The surface that the nanobody covered on its target, a TIGR00153 family protein from Chromatiaceae, was made of neighboring helices. Alanines and leucines formed a shallow nonpolar patch, bordered by polar side chains and by a charged stretch carrying glutamate and arginines. All structures and binding effects described here were predicted by computation, and none was measured in an experiment.

Target sequence: MKSTNPIGALFGRSPFKPMQEHMRFVNDCVAQTPLLFEALIAGDPDSLETIKTTIFAWEDRANGLKHQIRLHLPRSLFMPVDRRDLLDLLDRQDAIADTAKDIASLLVQREIPVPLDLRDDLRALVLSCTAACAQAMAVIDELDELIETGFQGAEATRVEQMVEELDRRGRAADALGMALARSLFRQEDRMDPVTVIVWHQLIQWVGNLADGAEKVGDHLLPLIAR

Starting nanobody sequence: QVQLQESGGGLVQPGGSLRLSCAASGDTSSIHEVGWYRQAPGHQRELVAVKLIYGGPDYTESVKGRFTISRDNARKMVYLQMNSLKPEDTAVYYCNADSLYYYGPSLRLYKYWGQGTQVTVSS

The two are predicted to dock like this:
């Protein structure tokens, strides 16, 4: 048997198949972040290093697939969607894994104490941001059905509602991030100033996981509207 | 697995009150968020109220100030207190729980629903 369509093998029967696989790698990367923060809270540097290595491996897989998609996508210009819109979506998906990598890198390079009274707020923020990423994956999983319906009708409406839910999850994560930052600010006099600065960066990067998930949904909407 | 059972629906006059209850059972430790949704005939299911396990409640604009979501962790109950009811609030109300599970290296979000309870506000 001969393969007569190498681009078709990469994309299968759906032009979104590689995008879905990429988002799956990204979500597997992000899924490690709750474990990473539990290791941080437990003060377990061996677990931190192991989980960081796993995050880096998933980010590397996502980056490799992104490269393959960018190399082969221009050659399949007869797709049902604008090439630029797909590449923008890909970039938004990949940024999530990059953020997870940055978080893991920070936590293994600098020992960051987690005050007892911040631990539950931190857990809540991390889980909320990770849930937003899982919702983004669920949205991307619908791309096959969207293609079959021509990006119209009940499936388009369902996906729009899923994106609205993703936006709500992003706002919930923002509220948790602001609450955690406020708690940090109220006790900053009891903390080393460098540690406060590092905590501020960490809160922002964790929140960026949810922001990234929200942007994935936002970049999907132009595909539906066209 | 999480199982949800609503109760407390019924017929009420405009301006009246009802309290919906939702009993949760099964693997409740995985629940990340609880909420109430409603679906009127011919309409899509819409969010009414949501509460993160570690956060404050949020409400759709049309019910703010009238409805209150609350939890009793010890009894594994979720409540929706509905005051100043309007005919527009007539719907089937569904209790919802969202759970996060690790499945191998993946984290998955599962949505659990009750069977619904009818609320009718008759003018």
């Amino acid at each position: 048997m001969k393969s007569t369509n190498p681009i078709g093998a990469l994309f299968g029967r759906s032009p979104f198949k590689p995008m879905q696989e990429h988002m799956r790698f990204v979500n597997d990367c992000v899924a490690q972040t709750p474990l990473l923060f539990e290791a941080l809270i437990a003060g377990d540097p061996d677990s931190l290093e192991t989980i960081k290595t796993t995050i880096f491996a998933w980010e590397d897989r996502a980056n490799g697939l992104k490269h393959q998609i960018r190399l082969h996508l221009p050659r399949s210009l007869f797709m049902p969607v604008d090439r630029r819109d797909l590449l923008d979506l890909l970039d938004r998906q990949d940024a999530i894994a990059d953020t997870a990598k940055d978080i893991a890198s920070l936590l293994v390079q600098r020992e960051i104490p987690v005050p007892l009274d911040l631990r539950d707020d931190l857990r809540a923020l991390v889980l909320s941001c990770t849930a937003a990423c899982a919702q983004a994956m669920a949205v991307i999983d619908e791309l096959d059905e969207l293609i079959e319906t021509g990006f119209q009708g009940a499936e388009a409406t369902r996906v729009e509602q899923m994106v609205e839910e993703l936006d709500r999850r992003g706002r919930a994560a923002d509220a948790l991030g602001m609450a955690l930052a406020r708690s940090l600010f109220r006790q900053e006099d009891r903390m080393d100033p460098v540690t406060v600065i590092v905590w501020h960066q960490l809160i922002q990067w964790v929140g960026n996981l949810a922001d990234g998930a929200e942007k994935v949904g936002d970049h999907l909407l132009p595909l539906i509207a066209r | 697995q999480v199982q949800l059972q609503e109760s407390g629906g019924g017929l009420v006059q405009p301006g009246g009150s009802l309290r919906l209850s939702c009993a949760a059972s099964g693997d409740t430790s995985s629940i990340h968020e609880v909420g109430w949704y409603r679906q009127a005939p011919g309409h899509q299911r819409e969010l009414v109220a949501v509460k993160l396990i570690y956060g404050g409640p949020d409400y759709t604009e049309s019910v703010k100030g009238r409805f209150t979501i609350s939890r009793d962790n010890a009894r594994k109950m979720v409540y929706l207190q509905m005051n100043s009811l309007k005919p527009e609030d007539t719907a089937v109300y569904y209790c919802n729980a969202d759970s996060l599970y690790y499945y191998g290296p993946s984290l998955r979000l599962y949505k659990y629903w009750g069977q619904g309870t009818q609320v009718t506000v008759s003018s």

Residues were numbered sequentially along each chain, without an antibody numbering scheme. In the starting model, the binder's CDR3 reached from the target's Asn27, Ala31 and Trp58 across Ala131 to Glu165 and Arg169. CDR1 faced the target's arginines, and CDR2 lay by its Ala124 and Leu176. Each trial was compared with the baseline, the best design up to that point, which was initially this starting nanobody.

Trial 1, D98Y, was disfavored by the calculation. The binder's Asp98, in CDR3, had formed a salt bridge with the target's Arg169, while also sitting near the like charge of Glu165. With tyrosine there, the complex could not be placed with confidence. Losing the salt bridge and adding a bulky ring probably outweighed any relief from repulsion.

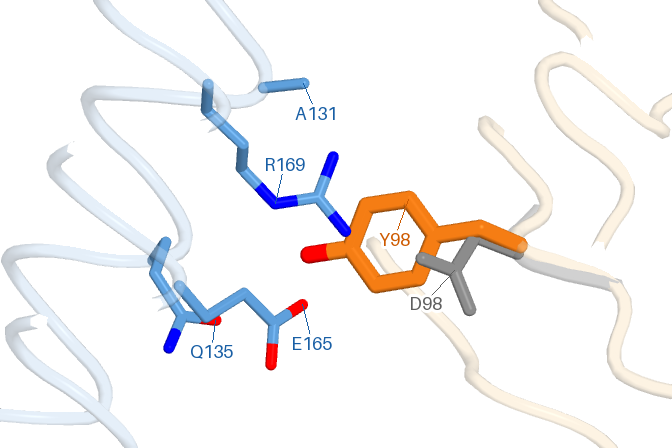
D98Y laid onto the earlier pose near the target's Ala131, Gln135, Glu165 and Arg169, with the old side chain gray, the new one orange and target residues blue. Dashes in these pictures mark polar contacts in a single prediction; the text goes by what most predictions agree on, which may be fewer bonds.

The calculation disfavored Y102W in trial 2. Tyr102 of CDR3 had rested against the target's Ala31 and Leu35 and made a hydrogen bond to the Ala31 backbone. The tryptophan variant had no reliable binding geometry. Although still aromatic, tryptophan is wider and holds its hydrogen-bond donor in a different place, so it may have been unable to reproduce both interactions.

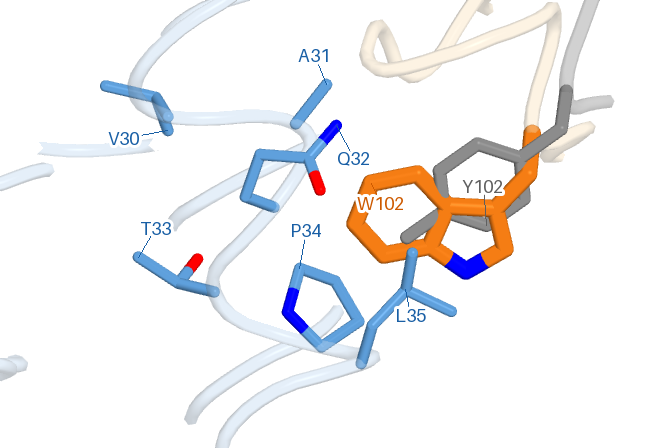
Y102W laid onto the earlier pose beside the target's Ala31, Pro34 and Leu35.

In trial 3, L107F was disfavored. The binder's Leu107, also in CDR3, had lain against the target's Ala31, with its backbone hydrogen-bonded to Asn27. Phenylalanine left the binding mode uncertain. A backbone bond does not require a particular side chain, but the larger, rigid ring may have pushed the loop away from the helix.

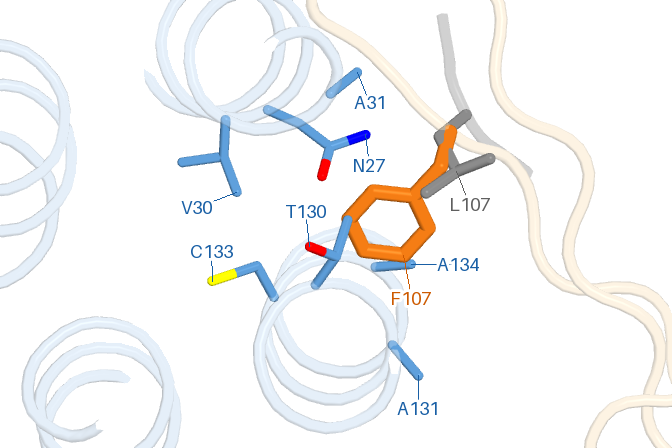
L107F laid onto the earlier pose near the target's Asn27, Ala31, Thr130 and Ala134.

Trial 4 introduced L52I, which the calculation favored. At this CDR2 position, both leucine and isoleucine packed against the target's Leu176, so the contact itself did not explain the gain. Isoleucine keeps the same size and nonpolar character but branches closer to the backbone, which may have suited the local shape or steadied the strand. The L52I design became the baseline.

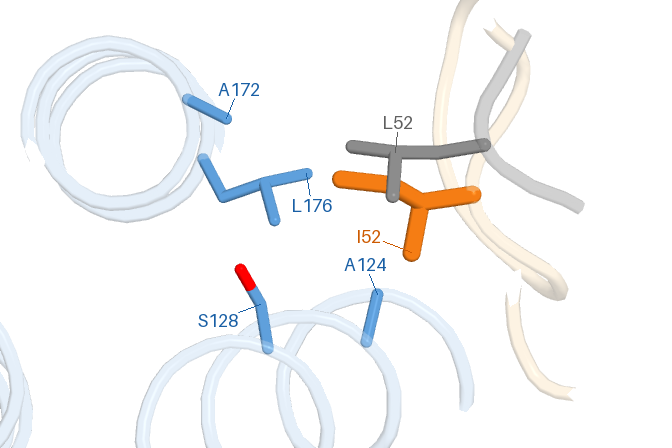
L52I with the target's Ala124, Ser128, Ala172 and Leu176.

Y54D, in trial 5, was strongly disfavored. In the baseline, Tyr54 of CDR2 spread across the target's Asp120, Arg123, Ala124 and Leu127. The aspartate variant yielded no dependable complex. A short carboxylate could hardly replace that broad ring surface, and although Arg123 offered a possible partner, the new charge would also have been near Asp120 and nonpolar side chains.

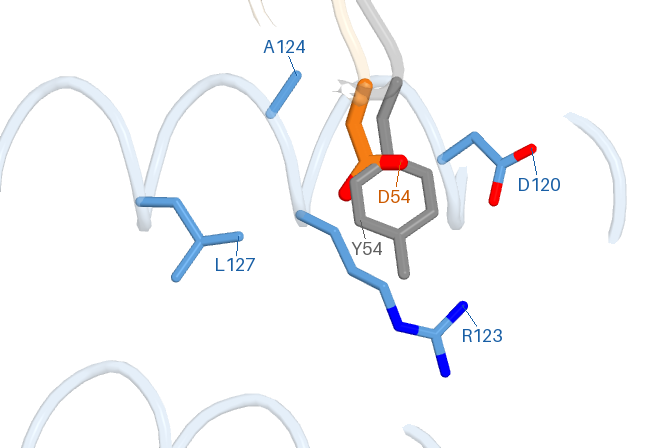
Y54D laid onto the earlier pose by the target's Asp120, Arg123, Ala124 and Leu127.

Trial 6 made the substitution Y102P, and the calculation disfavored it by a wide margin. The binder's Tyr102 had again supplied packing on the target's Ala31 and Leu35 and the hydrogen bond to the Ala31 backbone. With proline, no arrangement was predicted convincingly. Proline has neither the reach nor a donor group, and it restricts the loop. Together with the tryptophan result, this suggested that the site depended on tyrosine's particular shape and hydroxyl.

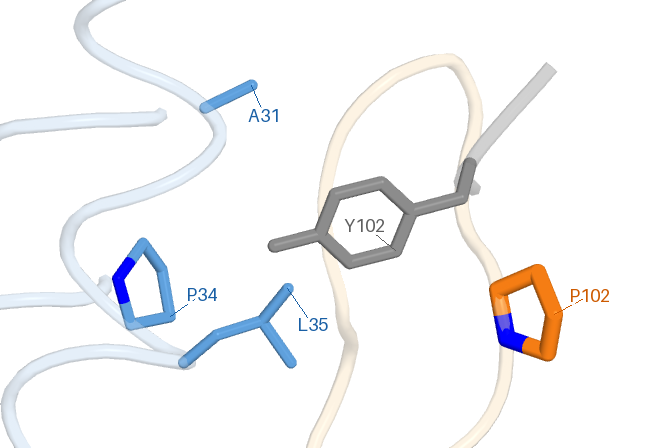
Y102P with the target's Ala31, Pro34 and Leu35.

In trial 7, the calculation strongly disfavored E33Y. Glu33 of CDR1 had made salt bridges with the target's Arg168 and Arg169, at the price of lying near Glu165. The tyrosine variant could not be positioned reliably. Aromatic rings can stack on arginine, but here that seemed a poor substitute for a negative charge. As at the binder's position 98, a nearby like charge did not make the acid dispensable.

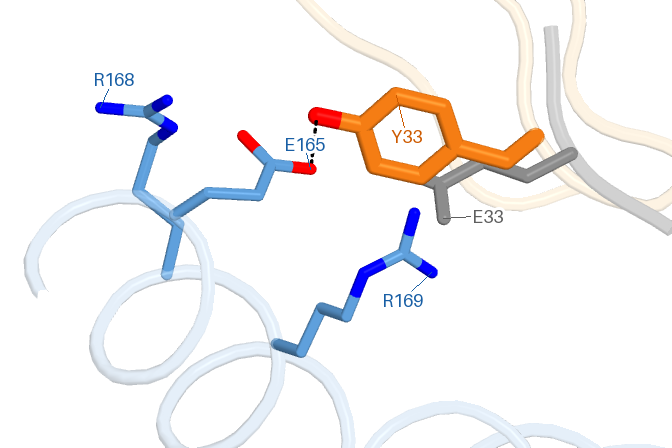
E33Y with the target's Glu165, Arg168 and Arg169.

Trial 8 applied L107F to the baseline containing Ile52, and it was strongly disfavored. The binder's Leu107 had retained its backbone hydrogen bond to the target's Asn27 and its contact with Ala31, whereas phenylalanine once more left the docking unresolved. The same direction of effect in both backgrounds supported the inference that the ring fitted this spot poorly.

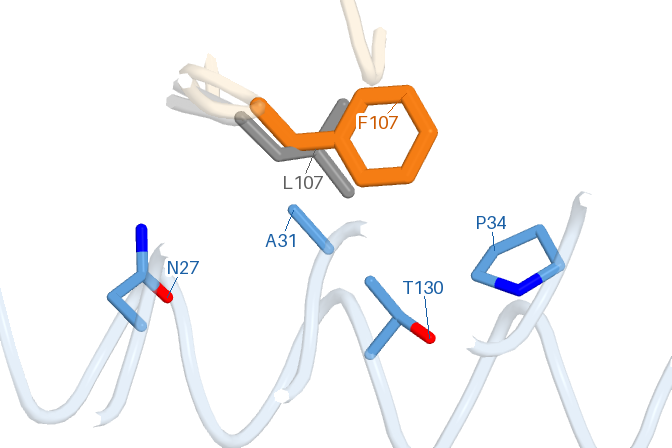
L107F with the target's Asn27, Ala31, Pro34 and Thr130.

S99A was favored by the calculation in trial 9. Neither serine nor alanine at this CDR3 position touched the target consistently, so direct contacts offered no explanation. The residue lay between the binder's Asp98 and Leu100, both at the interface, and removing its hydroxyl may have influenced how the loop presented them. The baseline now carried L52I+S99A.

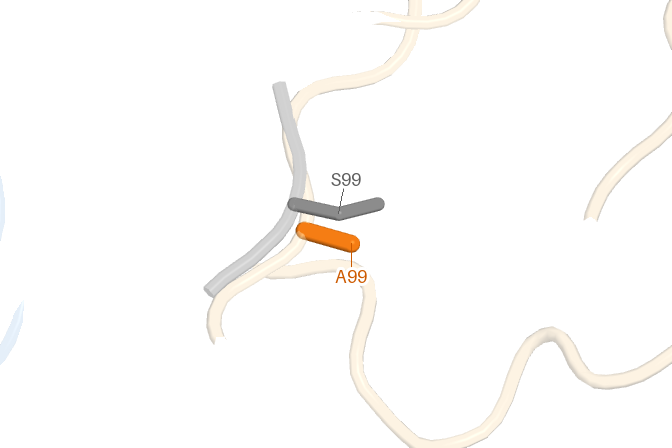
S99A, with no target residue close enough to be drawn.

Trial 10, L109A, was disfavored. Leu109 of CDR3 had only grazed the target's Ala131, Ala134, Gln135 and Arg169, and alanine kept faint contact with Ala134 and Arg169. Elsewhere, the binder's His32 lost its packing on Ala131, and its Glu33 lost the salt bridge to Arg169 and came near Glu165. The binder's Lys111 also approached the like charge of Arg168, while Ile52 gained packing on Leu176. The leucine may therefore have supported neighboring interactions despite making little contact itself.

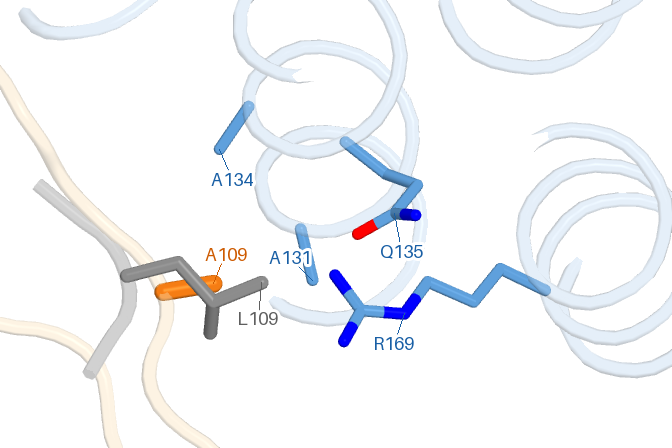
L109A with the target's Ala131, Ala134, Gln135 and Arg169.

The calculation strongly disfavored L100H in trial 11. The binder's Leu100, in CDR3, had sat against the target's Ala131, in the nonpolar patch. Histidine gave no trustworthy placement of the nanobody. An alanine methyl group offers nothing to the polar nitrogens of an imidazole, which plausibly made histidine a poorer partner than leucine.

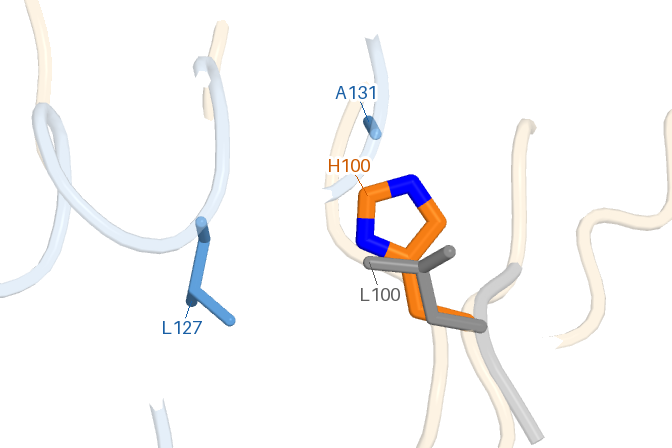
L100H laid onto the earlier pose beside the target's Leu127 and Ala131.

In trial 12, L100Y was heavily disfavored. Replacing the binder's leucine on the target's Ala131 with tyrosine also left the complex ill defined. Tyrosine offers ample nonpolar surface, but it is long, flat and tipped with a hydroxyl. The result suggested that size and shape mattered here along with polarity.

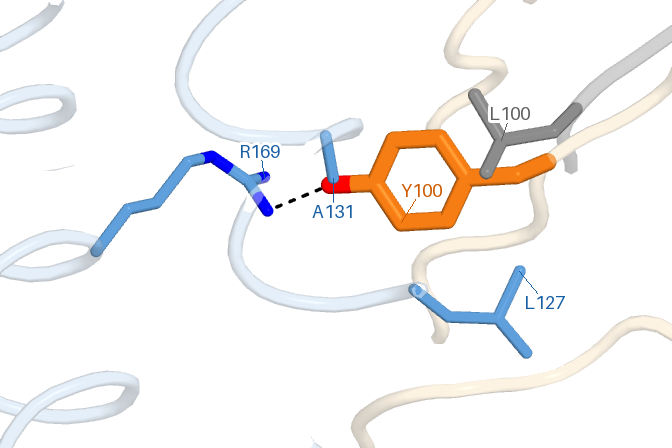
L100Y with the target's Leu127, Ala131 and Arg169.

Trial 13 tested I52Q, which was strongly disfavored by the calculation. In this baseline, the binder's Ile52 made only light contact with the target's Ala124, Ser128, Ala172 and Leu176. With glutamine, the prediction did not settle on a credible binding mode. Even a loosely filled, mostly nonpolar site may penalize an amide that gives up water without finding good hydrogen-bond partners.

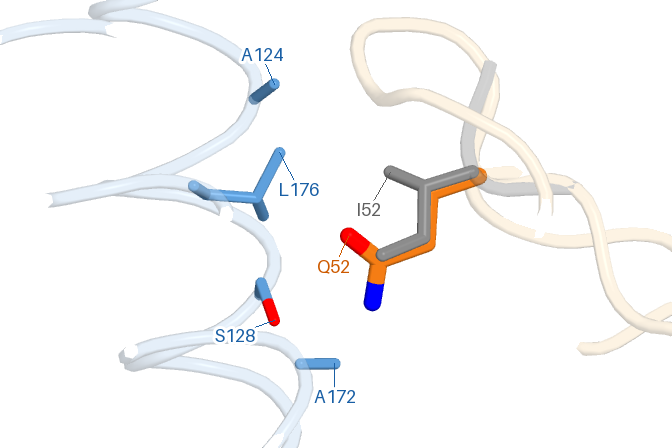
I52Q laid onto the earlier pose near the target's Ala124, Ser128, Ala172 and Leu176.

I52H followed in trial 14 and was disfavored. The nanobody adopted a different pose: in place of isoleucine's light contacts around the target's Ala124 and Leu176, His52 hydrogen-bonded to the target's Glu38 and lay against Ala42. These contacts belonged to another binding arrangement and could not be read as additions to the original interface. Like glutamine, histidine appeared ill suited to the nonpolar site that isoleucine had occupied.

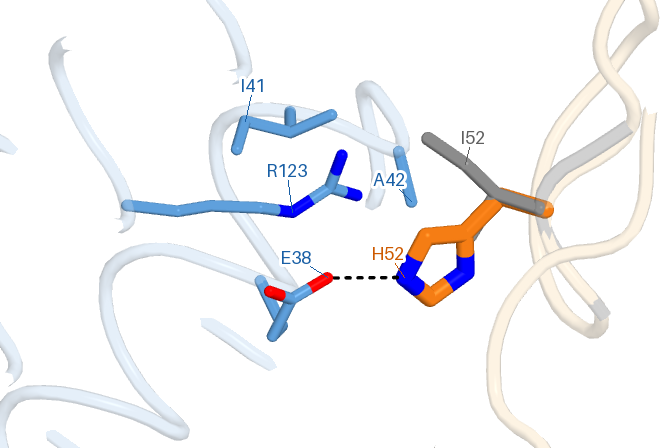
I52H with the earlier binder laid onto the new pose, near the target's Glu38, Ile41, Ala42 and Arg123.

In trial 15, G55R was disfavored by a large margin. Gly55 of CDR2 had just brushed the target's Ala124 and Leu176, and the arginine variant had no well-supported position on the target. A long, charged side chain may have crowded this nonpolar edge. Glycine also permits backbone angles that other residues resist, so disruption of the CDR2 turn was another possible cause.

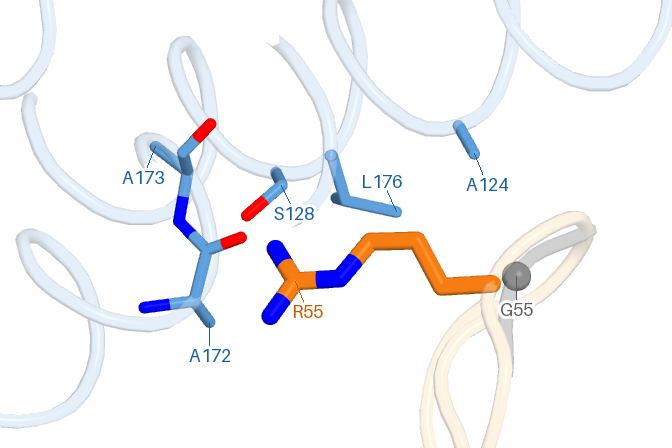
G55R laid onto the earlier pose near the target's Ala124, Ser128, Ala172, Ala173 and Leu176.

Trial 16, L100R, was strongly disfavored by the calculation. Where the binder's Leu100 had packed on the target's Ala131, arginine left the nanobody without a dependable orientation. Burying a charge against that surface would be costly. Histidine, tyrosine and arginine all differed from leucine in shape and all added polar atoms, consistent with a preference for a compact aliphatic side chain.

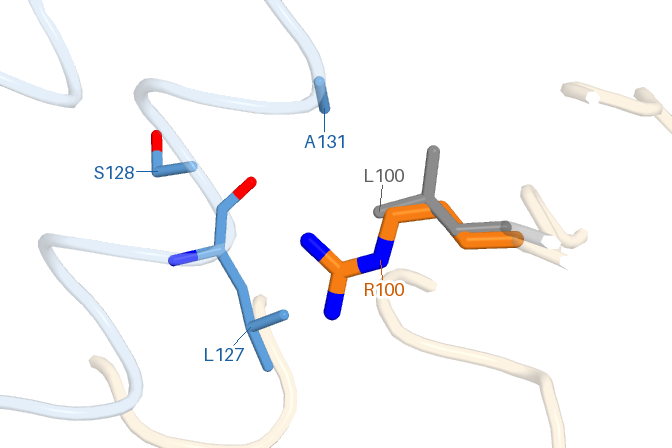
L100R laid onto the earlier pose by the target's Leu127, Ser128 and Ala131.

The calculation strongly favored H32F in trial 17. His32 of CDR1 had packed on the target's Ala131, and phenylalanine kept that contact while extending onto Leu127. The binder's Ile52 also gained packing on Ala124 and Ser128, although its Lys111 came near the like charge of Arg168. Exchanging a polar ring for a slightly larger nonpolar one probably covered the patch better and helped seat CDR2. H32F was carried forward.

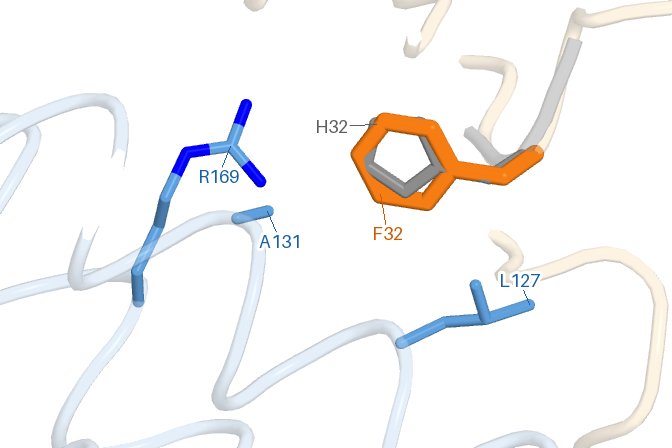
H32F with the target's Leu127, Ala131 and Arg169.

The best design overall was H32F+L52I+S99A. The calculation strongly favored it over the starting nanobody and predicted its interface with confidence.

Final nanobody sequence: QVQLQESGGGLVQPGGSLRLSCAASGDTSSIFEVGWYRQAPGHQRELVAVKIIYGGPDYTESVKGRFTISRDNARKMVYLQMNSLKPEDTAVYYCNADALYYYGPSLRLYKYWGQGTQVTVSS

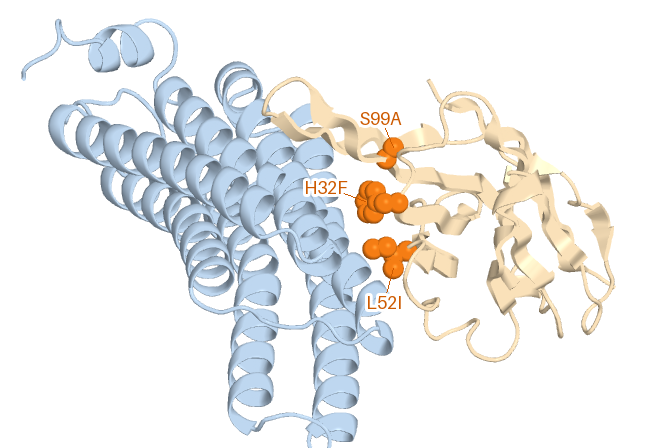
The whole final complex, with the target pale blue, the binder pale orange and side chains that differ from the start shown as orange spheres.

The predictions favored a binder that covered the target's Ala124, Leu127 and Ala131 with well-fitted nonpolar surface: phenylalanine at binder position 32, isoleucine at 52, the ring of Tyr54 and leucine at 100. Around the target's Ala31, they favored keeping the binder's Tyr102 for packing and hydrogen bonding, and Leu107 over phenylalanine. The binder's Pro105 lay on the target's Asp28 and Trp58, and its Ser106 bonded to Asp28, but neither was varied.

At the charged edge, the predictions favored the binder's acidic Glu33 and Asp98, with Glu33 facing the target's Arg168 and both facing Arg169. The binder's Lys111, also untested, paired with Glu165. Among positions with little direct contact, they favored Gly55, Ala99 and Leu109. The changes to avoid, according to the calculation, were polar or charged side chains on the nonpolar patch, tyrosine in place of the salt-bridging acids, and larger rings at the binder's positions 100, 102 and 107.